The target was a DUF6907 domain-containing protein from Streptomyces.

Target sequence: MSARTVTVHTVDHGDVTIPEPSWCVEEHTFEAYRVDIQHTGPDLVLTVPAEGDVVPVFTAAIVKRPFSPQDPRTLVQLEVDEWRSFDAAGLDALAASLVEHAATLRKLARELSVLQEADQ

Starting nanobody binder, numbered sequentially along the chain: QVQLQESGGGLVQPGGSLRLSCAASGSFASALVMGWYRQPPGKQREWVATIDPYGVALYADSVKGRFAISRDNAKNTVYLQMNDLKPEDTAVYYCNAFVGRGQSWGQGTQVTVSS

The two are predicted to dock like this:
Amino acid sequence: MSARTVTVHTVDHGDVTIPEPSWCVEEHTFEAYRVDIQHTGPDLVLTVPAEGDVVPVFTAAIVKRPFSPQDPRTLVQLEVDEWRSFDAAGLDALAASLVEHAATLRKLARELSVLQEADQ
Amino acid sequence: QVQLQESGGGLVQPGGSLRLSCAASGSFASALVMGWYRQPPGKQREWVATIDPYGVALYADSVKGRFAISRDNAKNTVYLQMNDLKPEDTAVYYCNAFVGRGQSWGQGTQVTVSS
């Protein structure tokens, strides 16, 4: 199958046509600067039990900014959520959740390595 | 844009088993963290289990050892196997998916554990 492309209207470089990674969920219509064009994958939320519920505490997504002067490689961005309060039992549950999430992050790292190799 | 449909609820005797299914549709449904909540009669909705796209599962303490969550990404379906059911497990069970900071929900399926 041919790779999909997307055209992004930029203020500084006009229309820019680039490959669209299969994992990208962004709708690319407009960007002020070409360097700010970013592909973003689906959110992978890492949840923990809190306050009788389960809540996201980290959100990970695969990203690529193909024209970034800092790092144009495929990366994972991680967002840390807001303050939450835990009692002692809650901290034990958090610790158990973090152990399980380490497995998820290691799997995500392996997937990212494959994608970074494809960048070359 | 994720649509969720539960099935598999019903009436079961204490000690019995049920398997709930949640079919997901929509773009990138297989990439979402999904799970189950339940709402017992007269109580607030409570979390039951969560499973990520890699199959890594978390469980509420009240169901550990009795319930098992799994997923089949080829079918975009998440399952909750409920064993050794107790009257306290009586609830409407809701499938959910985390979409960014929000959640999408199914319509719910009734599980009743009674003699």

All structures and binding effects described here were computed rather than measured.

In the first step, V56N+L58T was predicted to be a much weaker binder than the starting design. In the binder's CDR2, Val56 had rested against Glu100 of the target helix, and Leu58 against Ser97 and Glu100. The more polar variant could not be placed reliably on the target, so neither mutation's effect could be traced.

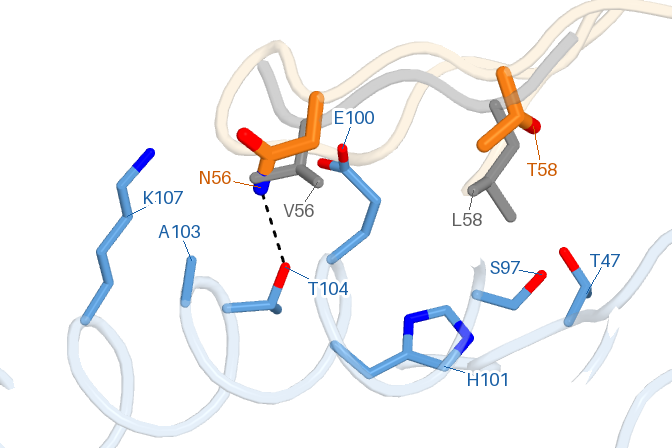
V56N+L58T near target Ser97, Glu100 and Thr104, with old side chains gray, new ones orange and target residues blue. Throughout, dashed lines are the polar contacts of just the one model drawn; the discussion ignores those that don't recur across predictions.

Predicted binding under R101K+G102E was improved. In CDR3, Lys101 kept the salt bridges that arginine had made with target Glu79 and Asp81, while position 102 had no lasting contact before or after. Binder Phe98 newly packed against target Pro56, but the contacts offered little explanation for the gain. Both mutations were carried forward.

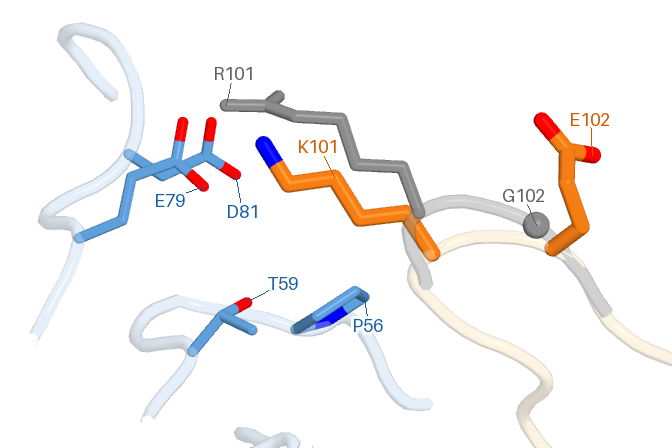
R101K+G102E with target Glu79 and Asp81.

Introducing Y54Q+L58Y sharply lowered predicted binding relative to the best design so far. Tyr54 in CDR2 had lain against Thr104, Lys107 and Leu108 of the target helix, hydrogen bonding to Glu111 and, through backbone, to Lys107. The variant had no dependable binding geometry. Loss of that ring or added bulk at binder position 58 could have been responsible.

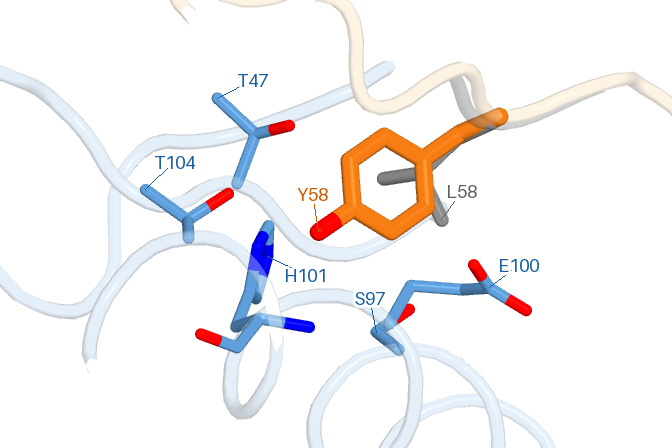
L58Y, overlaid on the earlier design's pose, with target Ser97, Glu100 and His101.

With Y54F+L58E, expected affinity decreased. Binder Phe54 kept the helix packing but, lacking a hydroxyl, lost the hydrogen bond to target Glu111. Binder Glu58 gained a hydrogen bond to target Ser97 but brought a negative charge beside Glu100. Either could have been costly, and binder Val33 also lost contact with target Val45.

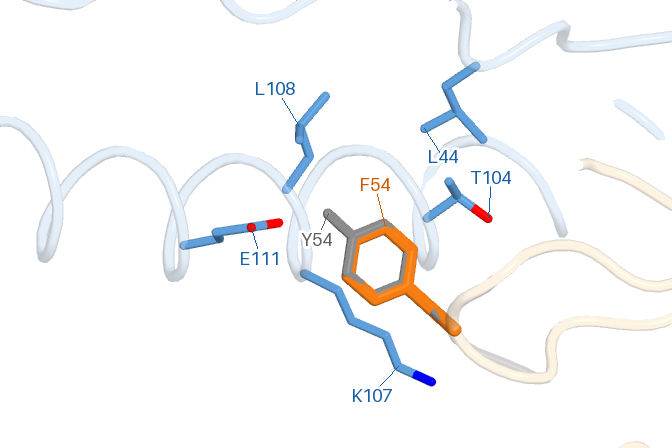
Y54F with target Thr104, Lys107, Leu108 and Glu111.

Once the binder acquired V33T+T50V, the modelled complex was more stable. Thr33 in CDR1 packed against target Val45 as valine had, and added a hydrogen bond to the backbone of that strand residue. Position 50 in CDR2 only grazed target Thr47 and Val54 in either form. The pair was retained, although binder Trp47 lost a backbone hydrogen bond to target Gly52 and binder Phe98 lost contact with target Val54.

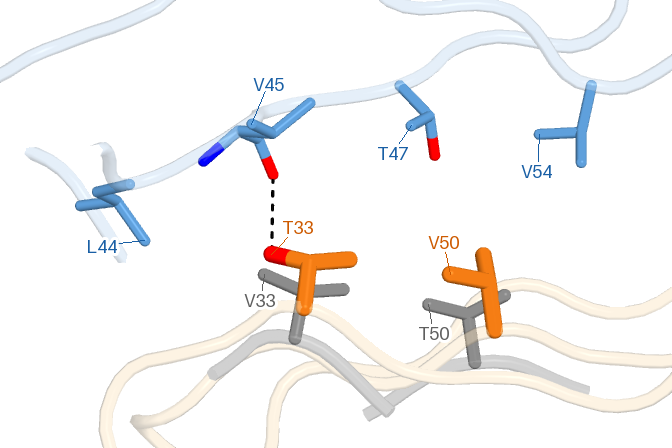
V33T+T50V with target Val45, Thr47 and Val54.

As a variant of the best design so far, V56G was a stronger predicted binder and was carried forward. Valine had packed against target Glu100, whereas glycine only brushed Glu100 and Thr104, and binder Tyr54 gained packing against target Leu108. Removing the side chain may have let CDR2 settle better against the helix.

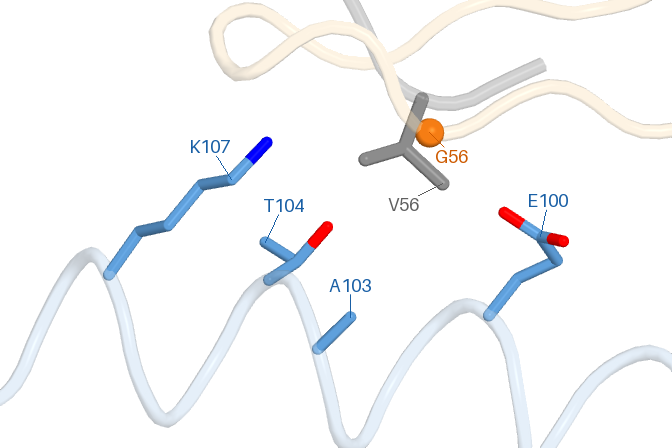
V56G with target Glu100 and Thr104.

Computed binding under G56F was impaired. The new ring packed against target Glu100 and His101, and binder Leu58 reached target Val48. However, binder Asp52 lost its hydrogen bond and packing with target Thr104, and binder Tyr54 lost its backbone hydrogen bond to Lys107. Bulk here apparently won local contact at the expense of neighboring interactions.

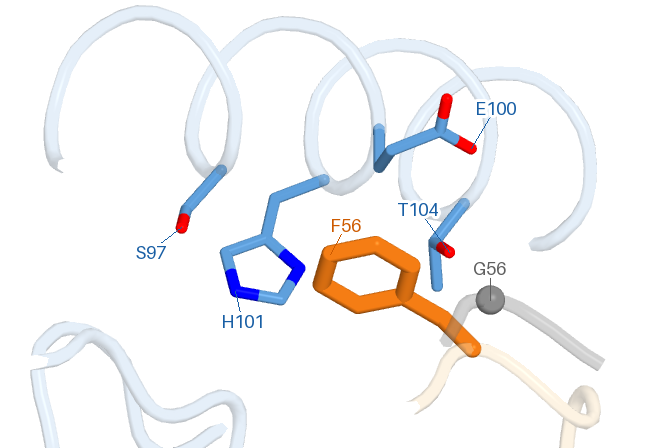
G56F with target Glu100, His101 and Thr104.

Introducing A31L+T33S greatly lowered predicted binding. Leu31 in CDR1 met target Pro42, as alanine had. Binder Ser33 kept the hydrogen bond to the backbone of target Val45 but no longer packed against that residue. Threonine's methyl group may therefore have mattered, though a poor fit of the larger leucine could not be excluded.

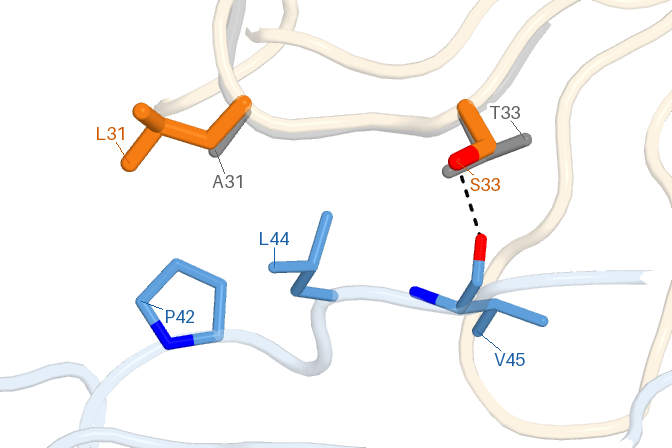
A31L+T33S with target Pro42 and Val45.

With F98L+G100L, expected affinity fell steeply. Phe98 in CDR3 had spanned target Val45, Thr47 and Pro56, whereas leucine reached only Val45. Binder Gly100 had lightly touched target Asp43 and Val45, and its replacement merely grazed Asp43. Reduced coverage of the target strand was a plausible cause, though the mutations were not separated.

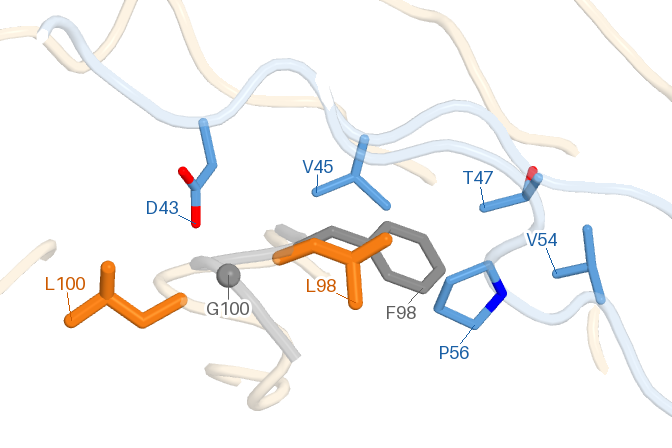
F98L+G100L with target Asp43, Val45, Thr47 and Pro56.

When the binder acquired P53I+Y54H, the modelled complex was much less stable. Ile53 in CDR2 kept proline's contact with target Leu44. Binder His54 still met target Thr104 and Lys107, but lost tyrosine's packing against Leu44 and Leu108 and its hydrogen bond to Glu111. Binder Phe28 and Leu58 also lost contact with target Trp23 and Glu100, respectively. The smaller ring or the loss of proline's rigidity may have loosened the fit.

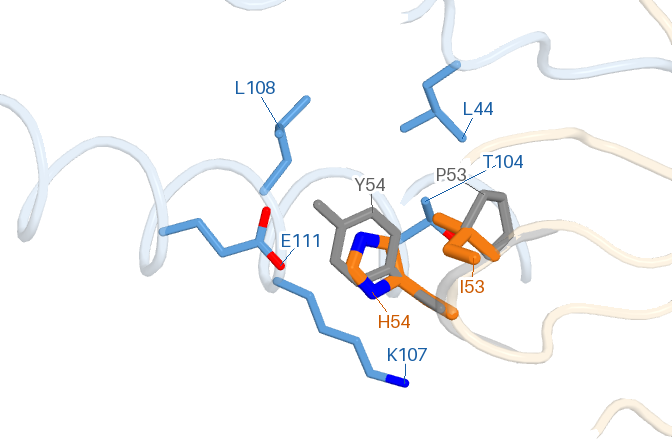
P53I+Y54H with target Leu44, Leu108 and Glu111.

The reversion T33V was a weaker predicted binder than the best design so far. Valine, similar in shape to threonine, still packed against target Val45 but could not hydrogen bond to its backbone. This isolated change pointed to the hydroxyl as a source of the earlier gain from V33T+T50V.

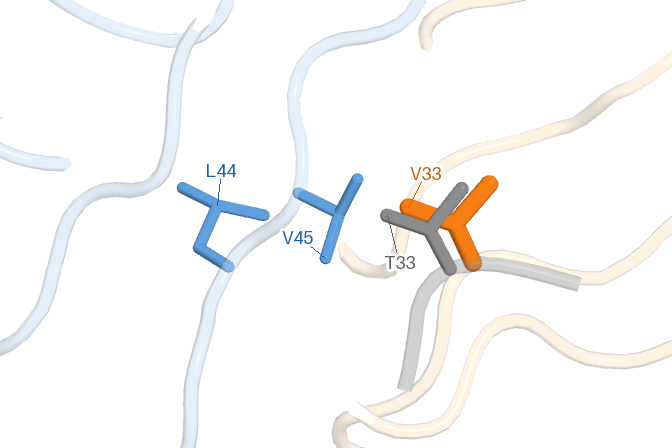
T33V with target Leu44 and Val45.

Predicted binding under F28L+L58W was severely impaired. Leu28 in CDR1 retained contact with target Val25 and Pro42 but lost Trp23, against which phenylalanine had packed. Binder Trp58 added target Thr47 and His101 to leucine's contacts. That broader contact either failed to offset the loss in CDR1 or was itself a poor fit.

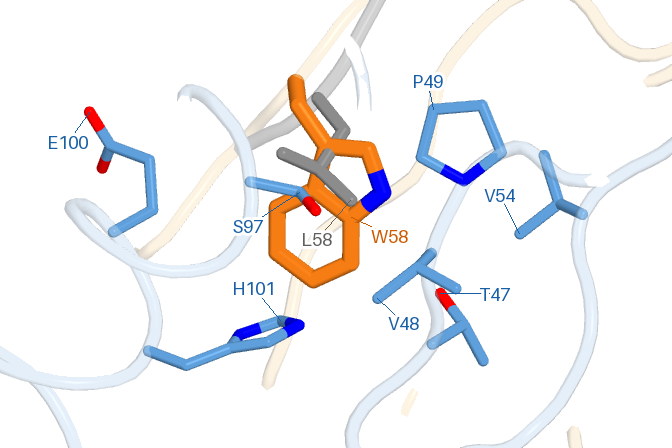
L58W with target Thr47, Ser97, Glu100 and His101.

Introducing Y54E+F98V lowered computed binding substantially. The mutations removed the binder's aromatic rings from both the target helix and the Val45 strand, and no trustworthy complex was obtained. Glutamate at binder position 54 might also have been repelled by target Glu111.

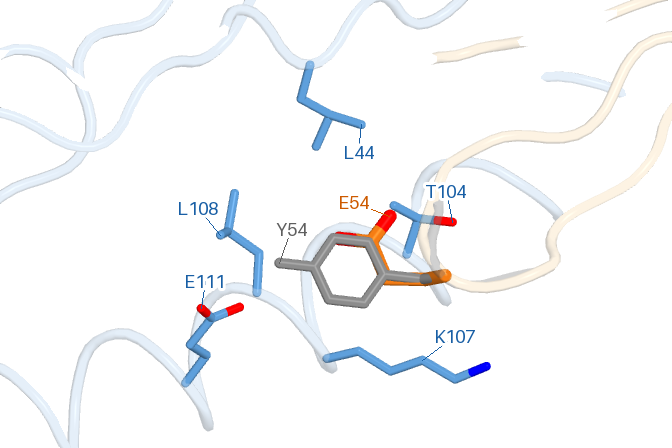
Y54E, overlaid on the earlier design's pose, with target Lys107, Leu108 and Glu111.

With F28Y+L58H, expected affinity declined. Binder Tyr28, although still aromatic, lost target Trp23 while keeping Val25 and Pro42. Binder His58 gave up leucine's packing against the helix at Ser97 and Glu100, instead touching target Pro49 and hydrogen bonding to the backbone of Thr47. The new interactions seemingly did not make up for those lost.

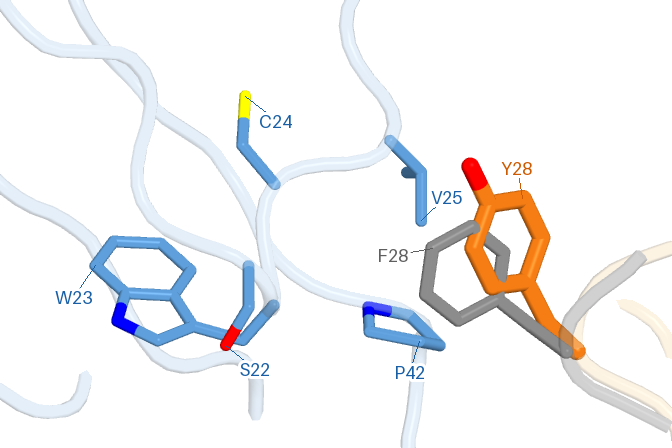
F28Y with target Trp23, Val25 and Pro42.

After the binder acquired G56L+G100N, the modelled complex was far less stable. Binder Leu56 packed against target Glu100 while binder Asp52 lost its packing against Thr104, echoing G56F. Binder Asn100 made only slight contact with target Asp43. Crowding at position 56 was plausible, but so was a loss of glycine's backbone freedom in CDR3.

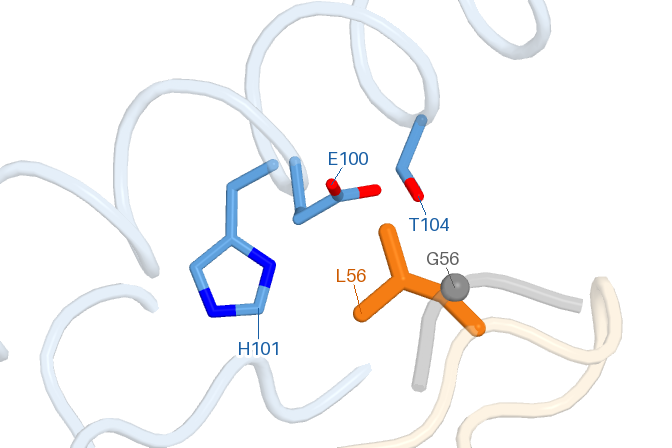
G56L with target Glu100, His101 and Thr104.

As a variant of the best design so far, Y54R was a weaker predicted binder. Arginine formed a salt bridge with target Glu111 and kept the contacts with Thr104 and Lys107, but lost the packing against Leu44 and Leu108. Charge pairing apparently could not replace what tyrosine's ring and hydroxyl supplied together.

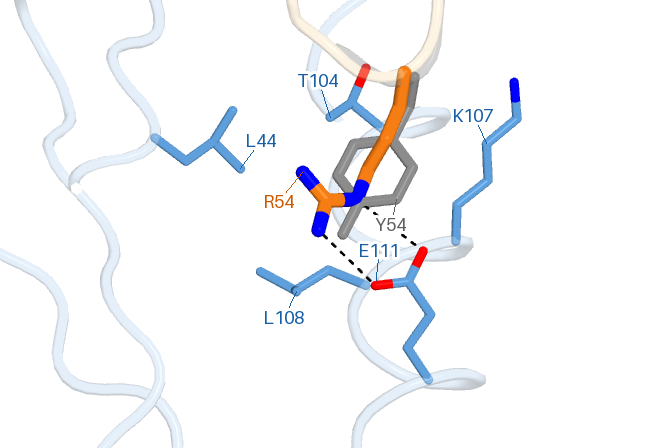
Y54R with target Leu44, Lys107, Leu108 and Glu111.

Computed binding under F98D was strongly impaired. Aspartate made no persistent contact where phenylalanine had covered target Val45, Thr47 and Pro56. Binder Lys101 also gained contact with Val45 while losing its salt bridge to target Glu79. A short, charged side chain appeared ill suited to this largely nonpolar patch.

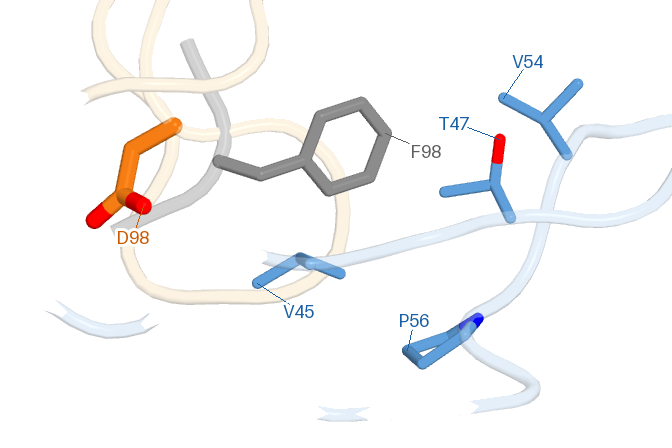
F98D with target Val45, Thr47 and Pro56.

The best design overall carried V33T+T50V+V56G+R101K+G102E. It was predicted to bind far better than the starting design, with moderate confidence in the modelled interface.

Final sequence: QVQLQESGGGLVQPGGSLRLSCAASGSFASALTMGWYRQPPGKQREWVAVIDPYGGALYADSVKGRFAISRDNAKNTVYLQMNDLKPEDTAVYYCNAFVGKEQSWGQGTQVTVSS

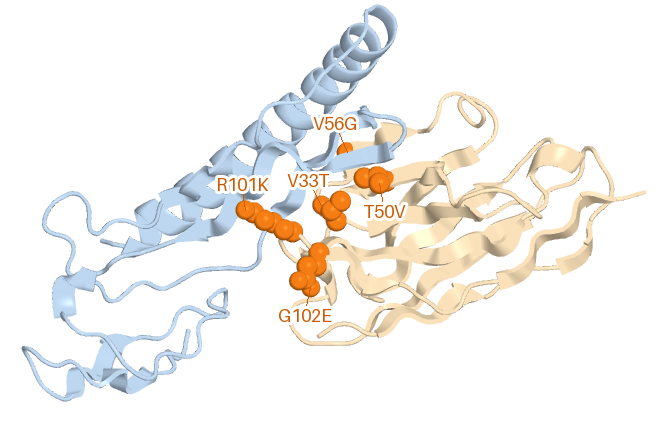
The whole final complex, with the target pale blue, the binder pale orange and side chains that differ from the start as orange spheres.

The predictions favored a binder that engaged both the target's Val45 strand and its helix from Ser97 to Glu111. On the strand, they favored threonine at binder position 33, which combined packing with a hydrogen bond to the target backbone, and phenylalanine at 98, spanning Val45, Thr47 and Pro56. On the helix, they favored tyrosine at 54, with its ring against nonpolar surface and its hydroxyl at Glu111, and glycine at 56, which seemed to leave room for binder Asp52 to engage target Thr104.

Binder Phe28 against target Trp23, Leu58 against the helix and a positive charge at 101 near target Glu79 were also part of the favored design, although these positions were changed only in pairs. Framework Tyr37 and Trp47 contacted the target around Asp53 and were never varied. The predictions disfavored bulk at binder position 56, loss of the hydroxyl at 33, and replacement of the aromatic residues at 54 or 98 with charged ones, even where a salt bridge resulted.